A surface that mixes greasy side chains, arginines and an exposed stretch of backbone asks several things of a binder at once. It has to cover the nonpolar groups, accommodate the charges and supply hydrogen bonds in the right geometry. That was the problem posed by this site on a PH domain-containing protein from Micromonospora, and the binder was a 94-residue miniprotein. All structures and binding outcomes here were computed, and none was measured.

Target sequence: MASTALTADHLHIRFTAGERMWIRREHLTVPLTAVRDATAVTEPLRLARGARSGLAVSGFVKIGTWGVLGGPRQLVSARAGQPGLHLTVDRAVTGYDEILLSDPTAPTVADAIRHATRSRP

Starting binder sequence: EKFKLLSEKEIEKAASEMYEEAKEYLIKENKPIEFSFPDDKGGFLSVKLKASKDPEKYDKAADKIYEEYTKLFDDPETKQQVLFAYYFLKAFRQ

The predicted pose of the binder on its target:
Amino acid sequence: MASTALTADHLHIRFTAGERMWIRREHLTVPLTAVRDATAVTEPLRLARGARSGLAVSGFVKIGTWGVLGGPRQLVSARAGQPGLHLTVDRAVTGYDEILLSDPTAPTVADAIRHATRSRP
Amino acid sequence: EKFKLLSEKEIEKAASEMYEEAKEYLIKENKPIEFSFPDDKGGFLSVKLKASKDPEKYDKAADKIYEEYTKLFDDPETKQQVLFAYYFLKAFRQ
Repeated sequence: MASTALTADHLHIRFTAGERMWIRREHLTVPLTAVRDATAVTEPLRLARGARSGLAVSGFVKIGTWGVLGGPRQLVSARAGQPGLHLTVDRAVTGYDEILLSDPTAPTVADAIRHATRSRP
Repeated sequence: EKFKLLSEKEIEKAASEMYEEAKEYLIKENKPIEFSFPDDKGGFLSVKLKASKDPEKYDKAADKIYEEYTKLFDDPETKQQVLFAYYFLKAFRQ
């Protein structure tokens, strides 16, 4: 499952070996200035929409990129039965419009991101 | 950014771990499994399989994916994804 590390200026996202093959990244570093919104969601799988490049087991796991033929471009590493992070981000900076990650600590991480971004210029 | 290619042993391990996470759900829910690979023309090739209790269905699908789809792609990253799909479907034999 993907992991996050929040610093003063960046959110670092790291992927497992299986996830890296489908996302085609070992990690993604998101400057907090590129984060427009961060929320915790109970069913992150439901927010992945559109055509995809990746792996999908319906109702259980989605890993890869959604929105590849139109709509919001989403980075997805999501599993059933866990809360997740839903980030809205600057596409020009990150390559994605949204990031969806399953994370058992999502409410704490989302709150920390929101707190860290509220006073940015 | 440079993506590190995985060895075949590493790919097999990753696919088997994903299967082990999903197997109880797949047995109960009769839900499709989908692999979608980028092609070399800006589109995507998709393989979609319903869940089944017959492991031979997955064994045959894995062989077909490996034999047919590895010849269609020159991109090593896409070949790794195809190999992942092969090992994931072979894991149903267990």

In the starting model, the binder's first strand paired with the target's backbone at G54, A56 and S58. Its first helix lay against target F60, its N-terminal loop reached target A17, R20 and M21, and its third helix met target M21, W22 and R24. Each variant was built on the working design, the best one up to that point, and compared with it.

The first variant, Y25→K/D75→E, ranked about level with the start and was not kept. Binder Y25 had touched target G59 and F60 and hydrogen-bonded to the S58 backbone, whereas lysine retained only the F60 contact. The longer acid at binder position 75 still formed a salt bridge with target R24, although binder E77 lost its own.

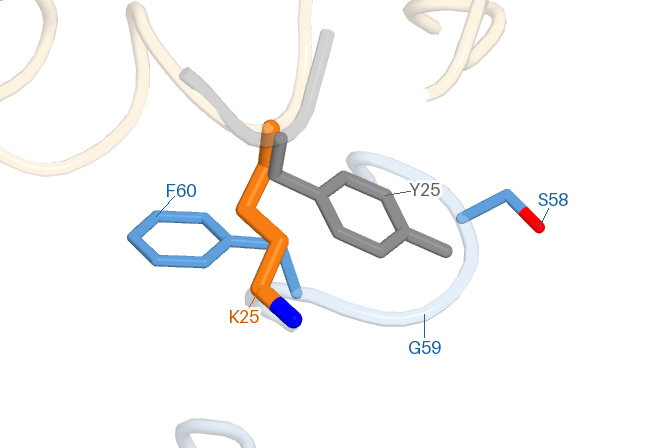
Y25→K beside target S58, G59 and F60, with the old side chain gray, the new one orange and target residues blue. Each close-up shows one of several predicted models, with close polar atoms joined by dashes; the text counts only contacts that most of the models share.

E1→Y/K2→N was predicted to be harmless, with no gain to carry forward. Binder E1 had hydrogen-bonded to target H27, and the tyrosine found no lasting partner. Next door, where lysine had only grazed target E26, the asparagine made a backbone hydrogen bond with it. One bond at the chain's end may have offset the other.

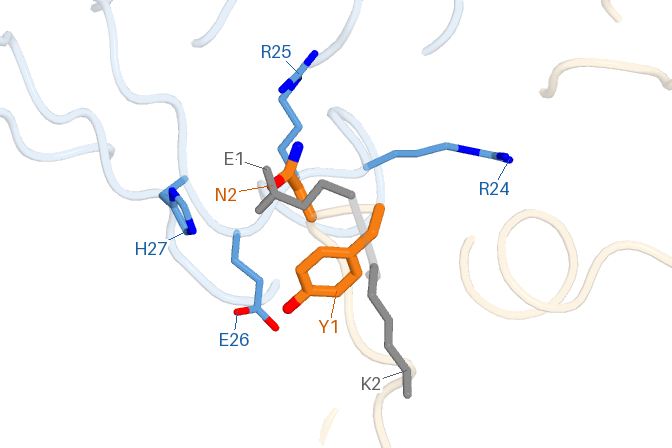
K2→N and E1→Y near target R24, R25, E26 and H27, with the old binder overlaid on the new pose.

With Y25→E/E77→A, predicted affinity hardly moved, and the start remained the working design. Glutamate at binder position 25 kept the contact with target F60 and gave up G59 and S58, just as lysine had, so either charge seemed acceptable there. Alanine removed the salt bridge from binder E77 to target R24, perhaps cheaply because that arginine had other partners in binder D75, T78 and Q81.

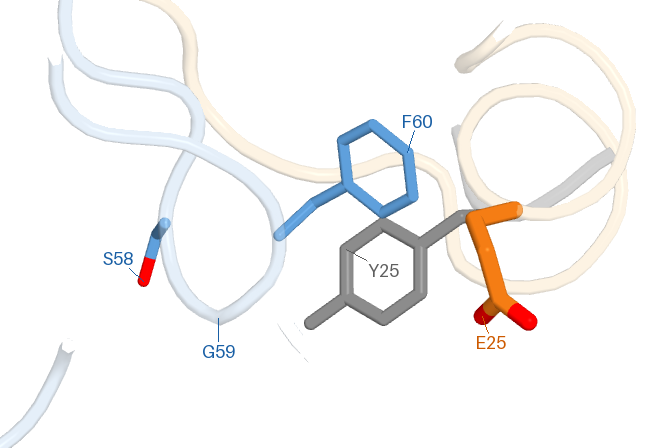
Y25→E next to target S58, G59 and F60.

F3→L/P32→I was superior by the score and became the working design. Binder F3 had rested against target R20, M21 and R24, while leucine left M21 and added target R25 and E26. On the binder's strand, isoleucine preserved proline's backbone pairing with target S58 and made a further hydrogen bond to that residue through its own backbone. Unlike proline, isoleucine has a backbone NH and suits a strand, which offers a plausible explanation, but neither substitution was tested alone. Nearby, binder K4 switched its backbone hydrogen bond from target E26 to R20, and binder Y25 lost its bond to target S58.

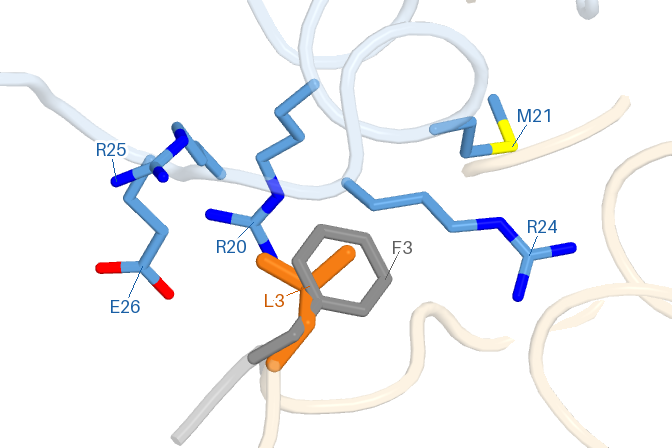
F3→L among target R20, M21, R24, R25 and E26.

L6→I/S36→D ranked worse and was dropped. Isoleucine touched target A17 and M21, as leucine had. Binder S36 sat in the paired strand, its side chain hydrogen-bonded to the backbone of target R52, and aspartate traded that bond for a salt bridge with the same arginine. An exposed charge pair competes with water and may have been poor compensation, though the branched isoleucine could also have contributed.

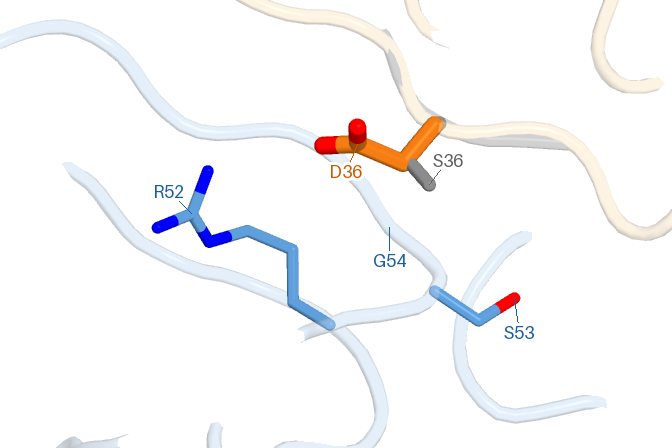
S36→D alongside target R52, S53 and G54.

Predicted affinity decreased sharply with Y25→R/F37→D, which was discarded. Arginine at binder position 25 still reached target F60 but no longer A80. Binder F37 had lain against target W22, and aspartate abandoned the tryptophan, merely brushing target R52. The binder's N-terminal loop also lost contacts. Since position 25 had already accepted charged residues, replacing an aromatic partner of W22 with an acid was the likelier cause.

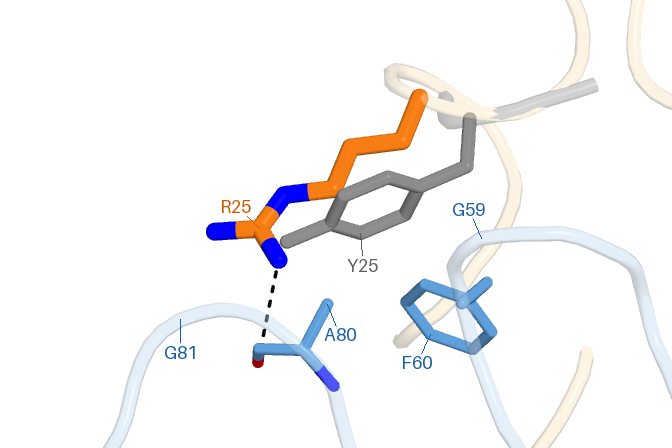
Y25→R near target G59, F60, A80 and G81.

S36→A/F44→Y made no appreciable difference to the ranking and was set aside. Alanine could not form serine's side-chain hydrogen bond, yet it stayed against target R52 and S53 and kept the backbone pairing with G54. The serine hydroxyl therefore looked dispensable. Tyrosine at binder position 44 covered the same target residues as phenylalanine: S53, V68 and L69.

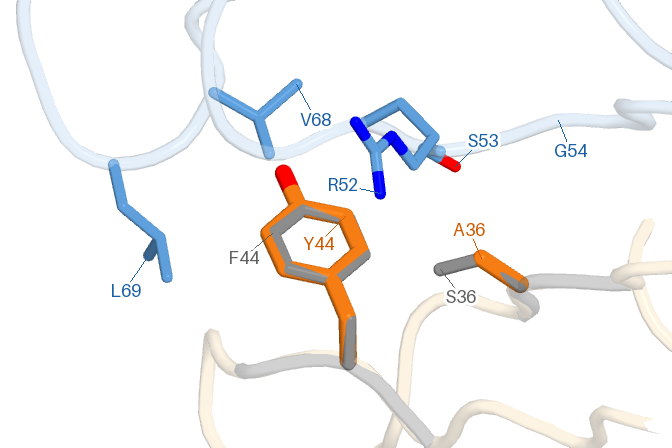
S36→A and F44→Y with target R52, S53, G54, V68 and L69.

L6→M/S36→V also left the working design in place, scoring much the same. Methionine added target R20 to leucine's contacts with A17 and M21, while binder K4 lost its backbone bond to R20. Valine behaved like alanine, giving up the side-chain hydrogen bond but staying against target R52 and S53. A compact, uncharged residue appeared sufficient at binder position 36.

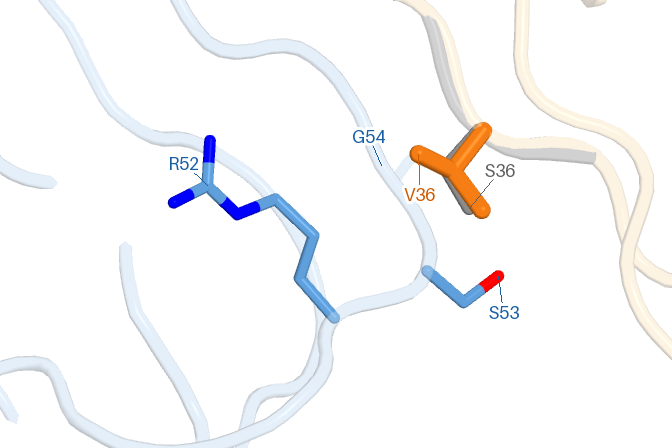
S36→V beside target R52, S53 and G54.

The variant L6→S/E77→D was predicted to be neutral and was not adopted. Serine exchanged leucine's nonpolar contacts with target A17 and M21 for a hydrogen bond to R20, so this loop position could evidently get by with different chemistry. The shorter acid at binder position 77 scarcely reached target R24, again suggesting that this salt bridge was optional.

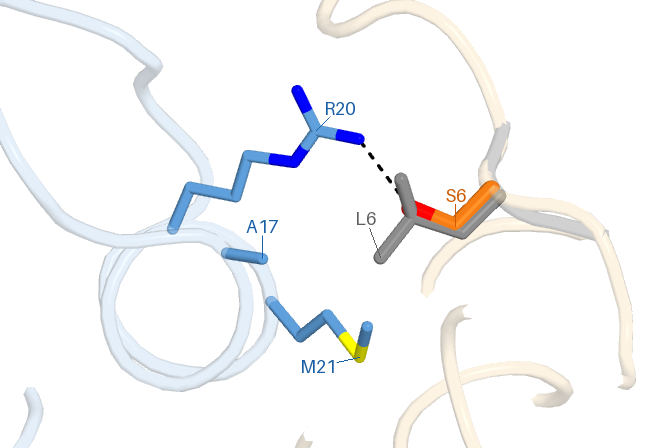
L6→S facing target A17, R20 and M21.

K31→R/S36→E was inferior by the score and was rejected. Binder K31 had leaned on target S58, which arginine only skimmed. Glutamate at binder position 36 gained a salt bridge to target R52 but lost both serine's side-chain hydrogen bond and the contact with S53, and binder F44 came away from target L69. Both acids at position 36 had now paired with the arginine in lower-ranking variants, although each came with a second substitution.

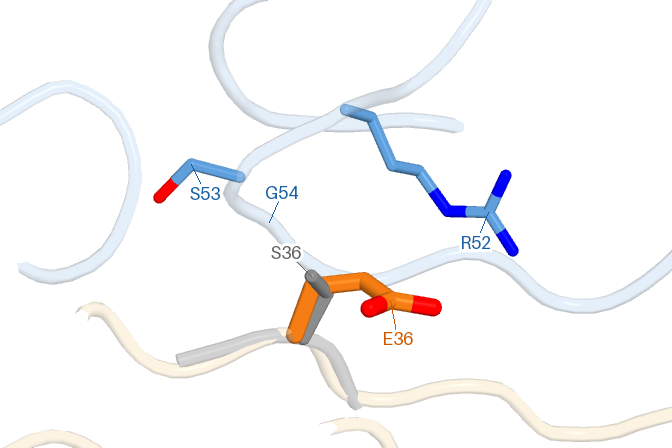
S36→E against target R52, S53 and G54.

For I11→M/F84→Y, predicted affinity was essentially unchanged, so neither substitution was retained. Methionine took over isoleucine's contact with target M21, and tyrosine matched phenylalanine against target M21, W22 and L55. Both preserved the nonpolar bulk over this patch, which probably explains the tolerance.

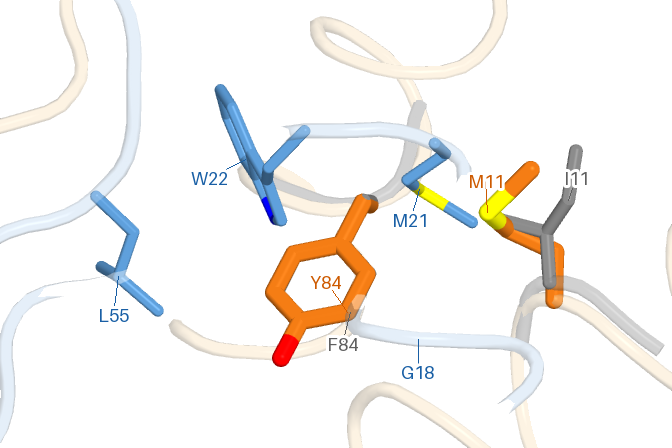
F84→Y and I11→M around target G18, M21, W22 and L55.

K4→P/Y25→I ranked alongside the working design without displacing it. Proline kept the backbone hydrogen bond from binder position 4 to target R20, an interaction that needed no lysine side chain. Isoleucine let go of target A80 but held on to F60, as every replacement for binder Y25 had done.

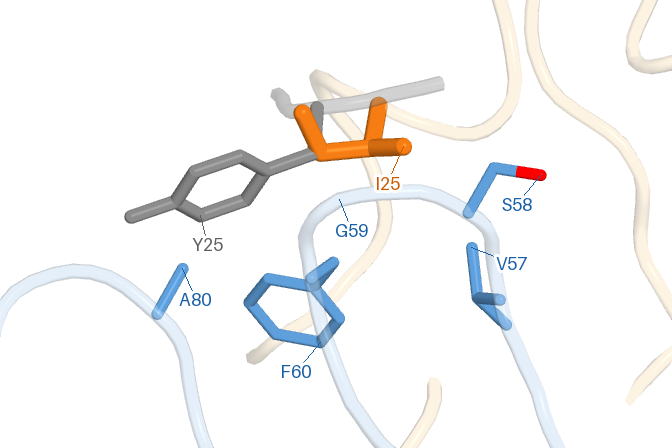
Y25→I near target V57, S58, G59, F60 and A80.

K4→P/S36→G was predicted to be harmful and went no further. Proline again kept the bond to target R20. Glycine maintained the backbone pairing with target G54 but lost serine's other contacts with R52 and S53, and binder P38 slipped off target R24. Because the proline had just been tolerated, glycine was the stronger suspect. With no side chain and a very flexible backbone, it may have left the strand less well seated.

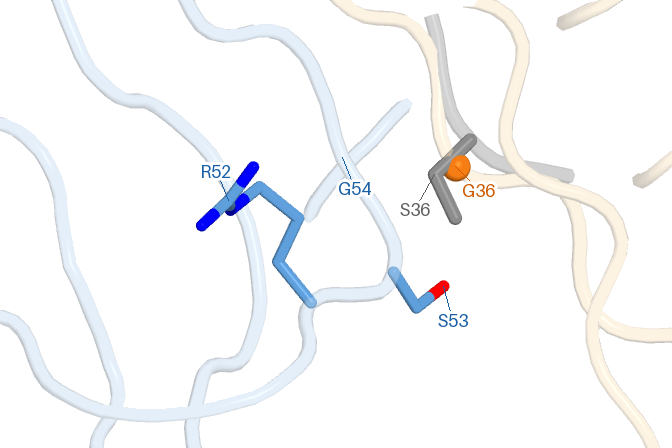
S36→G by target R52, S53 and G54.

S36→L/T78→Y ranked far worse and was discarded. Leucine touched target R52 and kept the G54 backbone pairing, but lost S53 and serine's side-chain hydrogen bond. Tyrosine gave up the hydrogen bond from binder T78 to target R24 and made only glancing contact there. More distant contacts with target R20, M21 and F60 disappeared too. Either larger side chain might have disturbed the fit, and the pair could not show which.

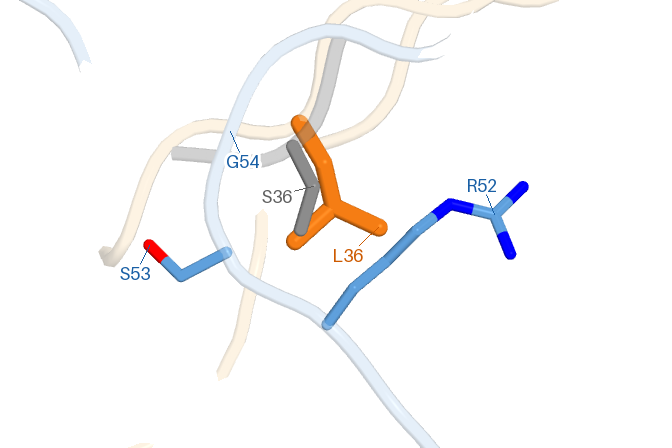
S36→L next to target R52, S53 and G54.

Predicted affinity decreased with L26→M/F35→V, leaving the working design as it was. Binder L26 had sat against target V57, where methionine made no consistent contact. Binder F35 had spanned target W22 and L55, but the smaller valine reached only W22, and binder F84 also lost L55. Binder F88 picked up target V57, yet the thinner cover over this nonpolar stretch was a reasonable explanation for the decline.

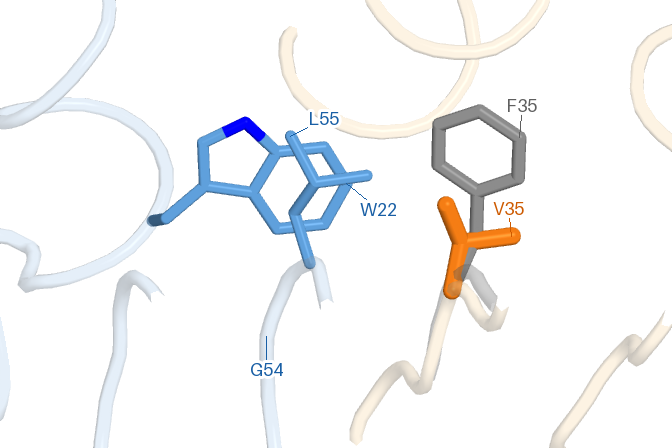
F35→V with target W22, G54 and L55.

E21→W/P38→Y was markedly inferior by the score and was not kept. Tryptophan touched more of the target, adding M1 and V61 beside F60 and R79, but it removed the salt bridge between binder E21 and target R79. Tyrosine replaced proline's packing against target R24 with a backbone hydrogen bond and leaned toward S53, while binder Q81 lost its bond to R24. The added bulk apparently did not make up for the disruption around these arginines.

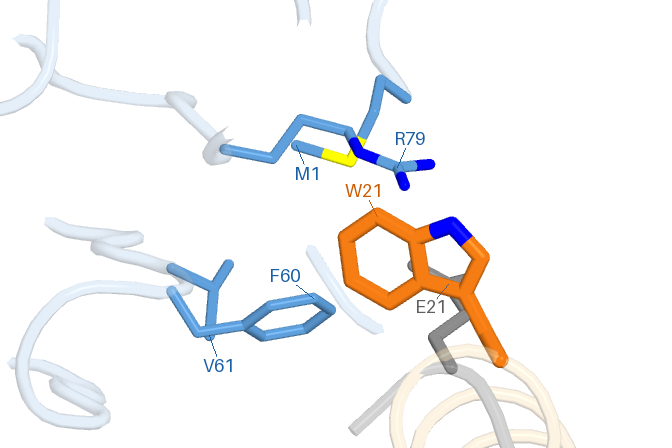
E21→W among target M1, F60, V61 and R79.

L6→F/A22→V was predicted to be helpful and became the new working design. Phenylalanine kept leucine's contacts with target A17 and M21 and extended to R20. Valine, like alanine before it, sat against target F60, where its extra methyl groups may have given a closer fit. Some contacts were lost elsewhere, including that of binder I33 with target V57. The contacts alone did not reveal which substitution brought the gain.

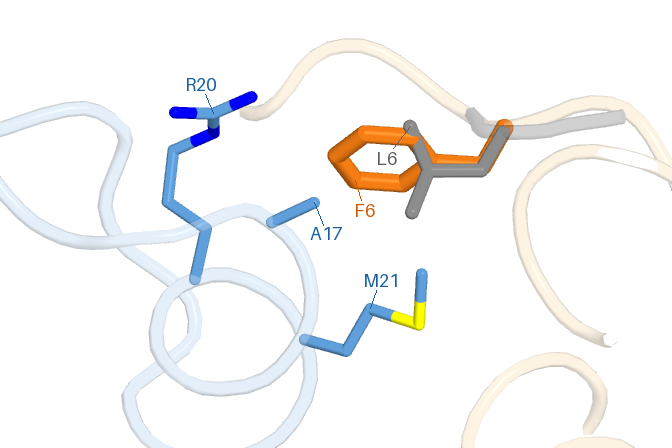
L6→F beside target A17, R20 and M21.

F6→M/E77→K ranked roughly equal to this new working design and did not replace it. Methionine held target A17 and M21 but released R20. Lysine still lay along target R24, despite reversing the charge and losing the salt bridge. The ring at binder position 6 thus seemed nonessential, hinting that binder V22 had contributed to the preceding gain.

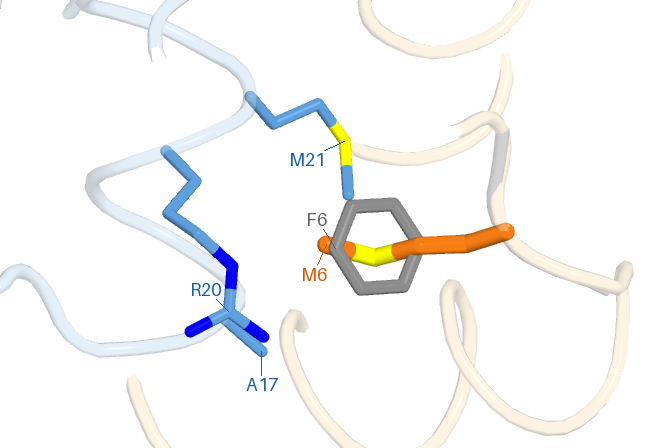
F6→M facing target A17, R20 and M21.

The best design overall carried F3→L/L6→F/A22→V/P32→I. It ranked far better than the start, and its interface was predicted with confidence.

Final binder sequence: EKLKLFSEKEIEKAASEMYEEVKEYLIKENKIIEFSFPDDKGGFLSVKLKASKDPEKYDKAADKIYEEYTKLFDDPETKQQVLFAYYFLKAFRQ

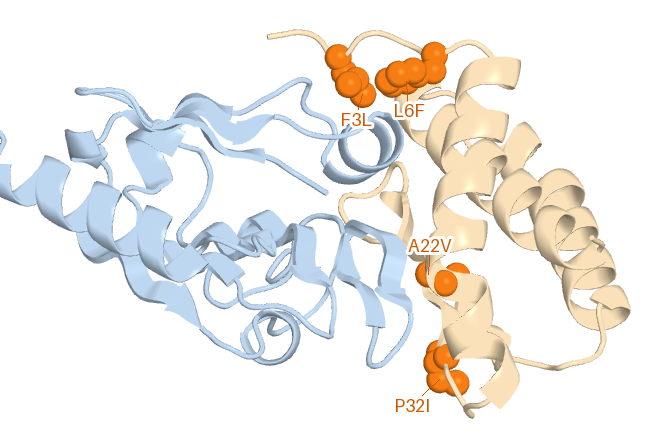
The final complex, with the target pale blue, the binder pale orange and side chains that differ from the start shown as orange spheres.

For this target, the predictions favor a binder strand that pairs with G54, A56 and S58 through binder positions 36, 34 and 32. Isoleucine at 32 accompanied an improvement over proline. Position 36 appears to need a small, uncharged side chain such as serine, alanine or valine, since variants with glycine, leucine or an acid there all ranked lower.

Around that strand, the models favor nonpolar cover: binder F35, F37 and an aromatic at 84 over target W22 and L55, an aromatic at 44 over target V68 and L69, binder L26 against target V57, and binder V22 against target F60. Shrinking F35 or making F37 acidic is best avoided. In the binder's N-terminal loop, L3 and F6 belonged to the best combination, although position 6 accepted several alternatives.

Among the polar contacts, the predictions support keeping binder E21 paired with target R79, and binder T78 and Q81 hydrogen-bonded to target R24, with P38 alongside. Large aromatics at 21, 38 or 78 appeared only in variants that ranked far worse. Binder positions 25 and 77 were much more permissive, and a new salt bridge to target R52 brought no predicted benefit. Because every substitution came with a partner, these preferences for individual positions remain inferences.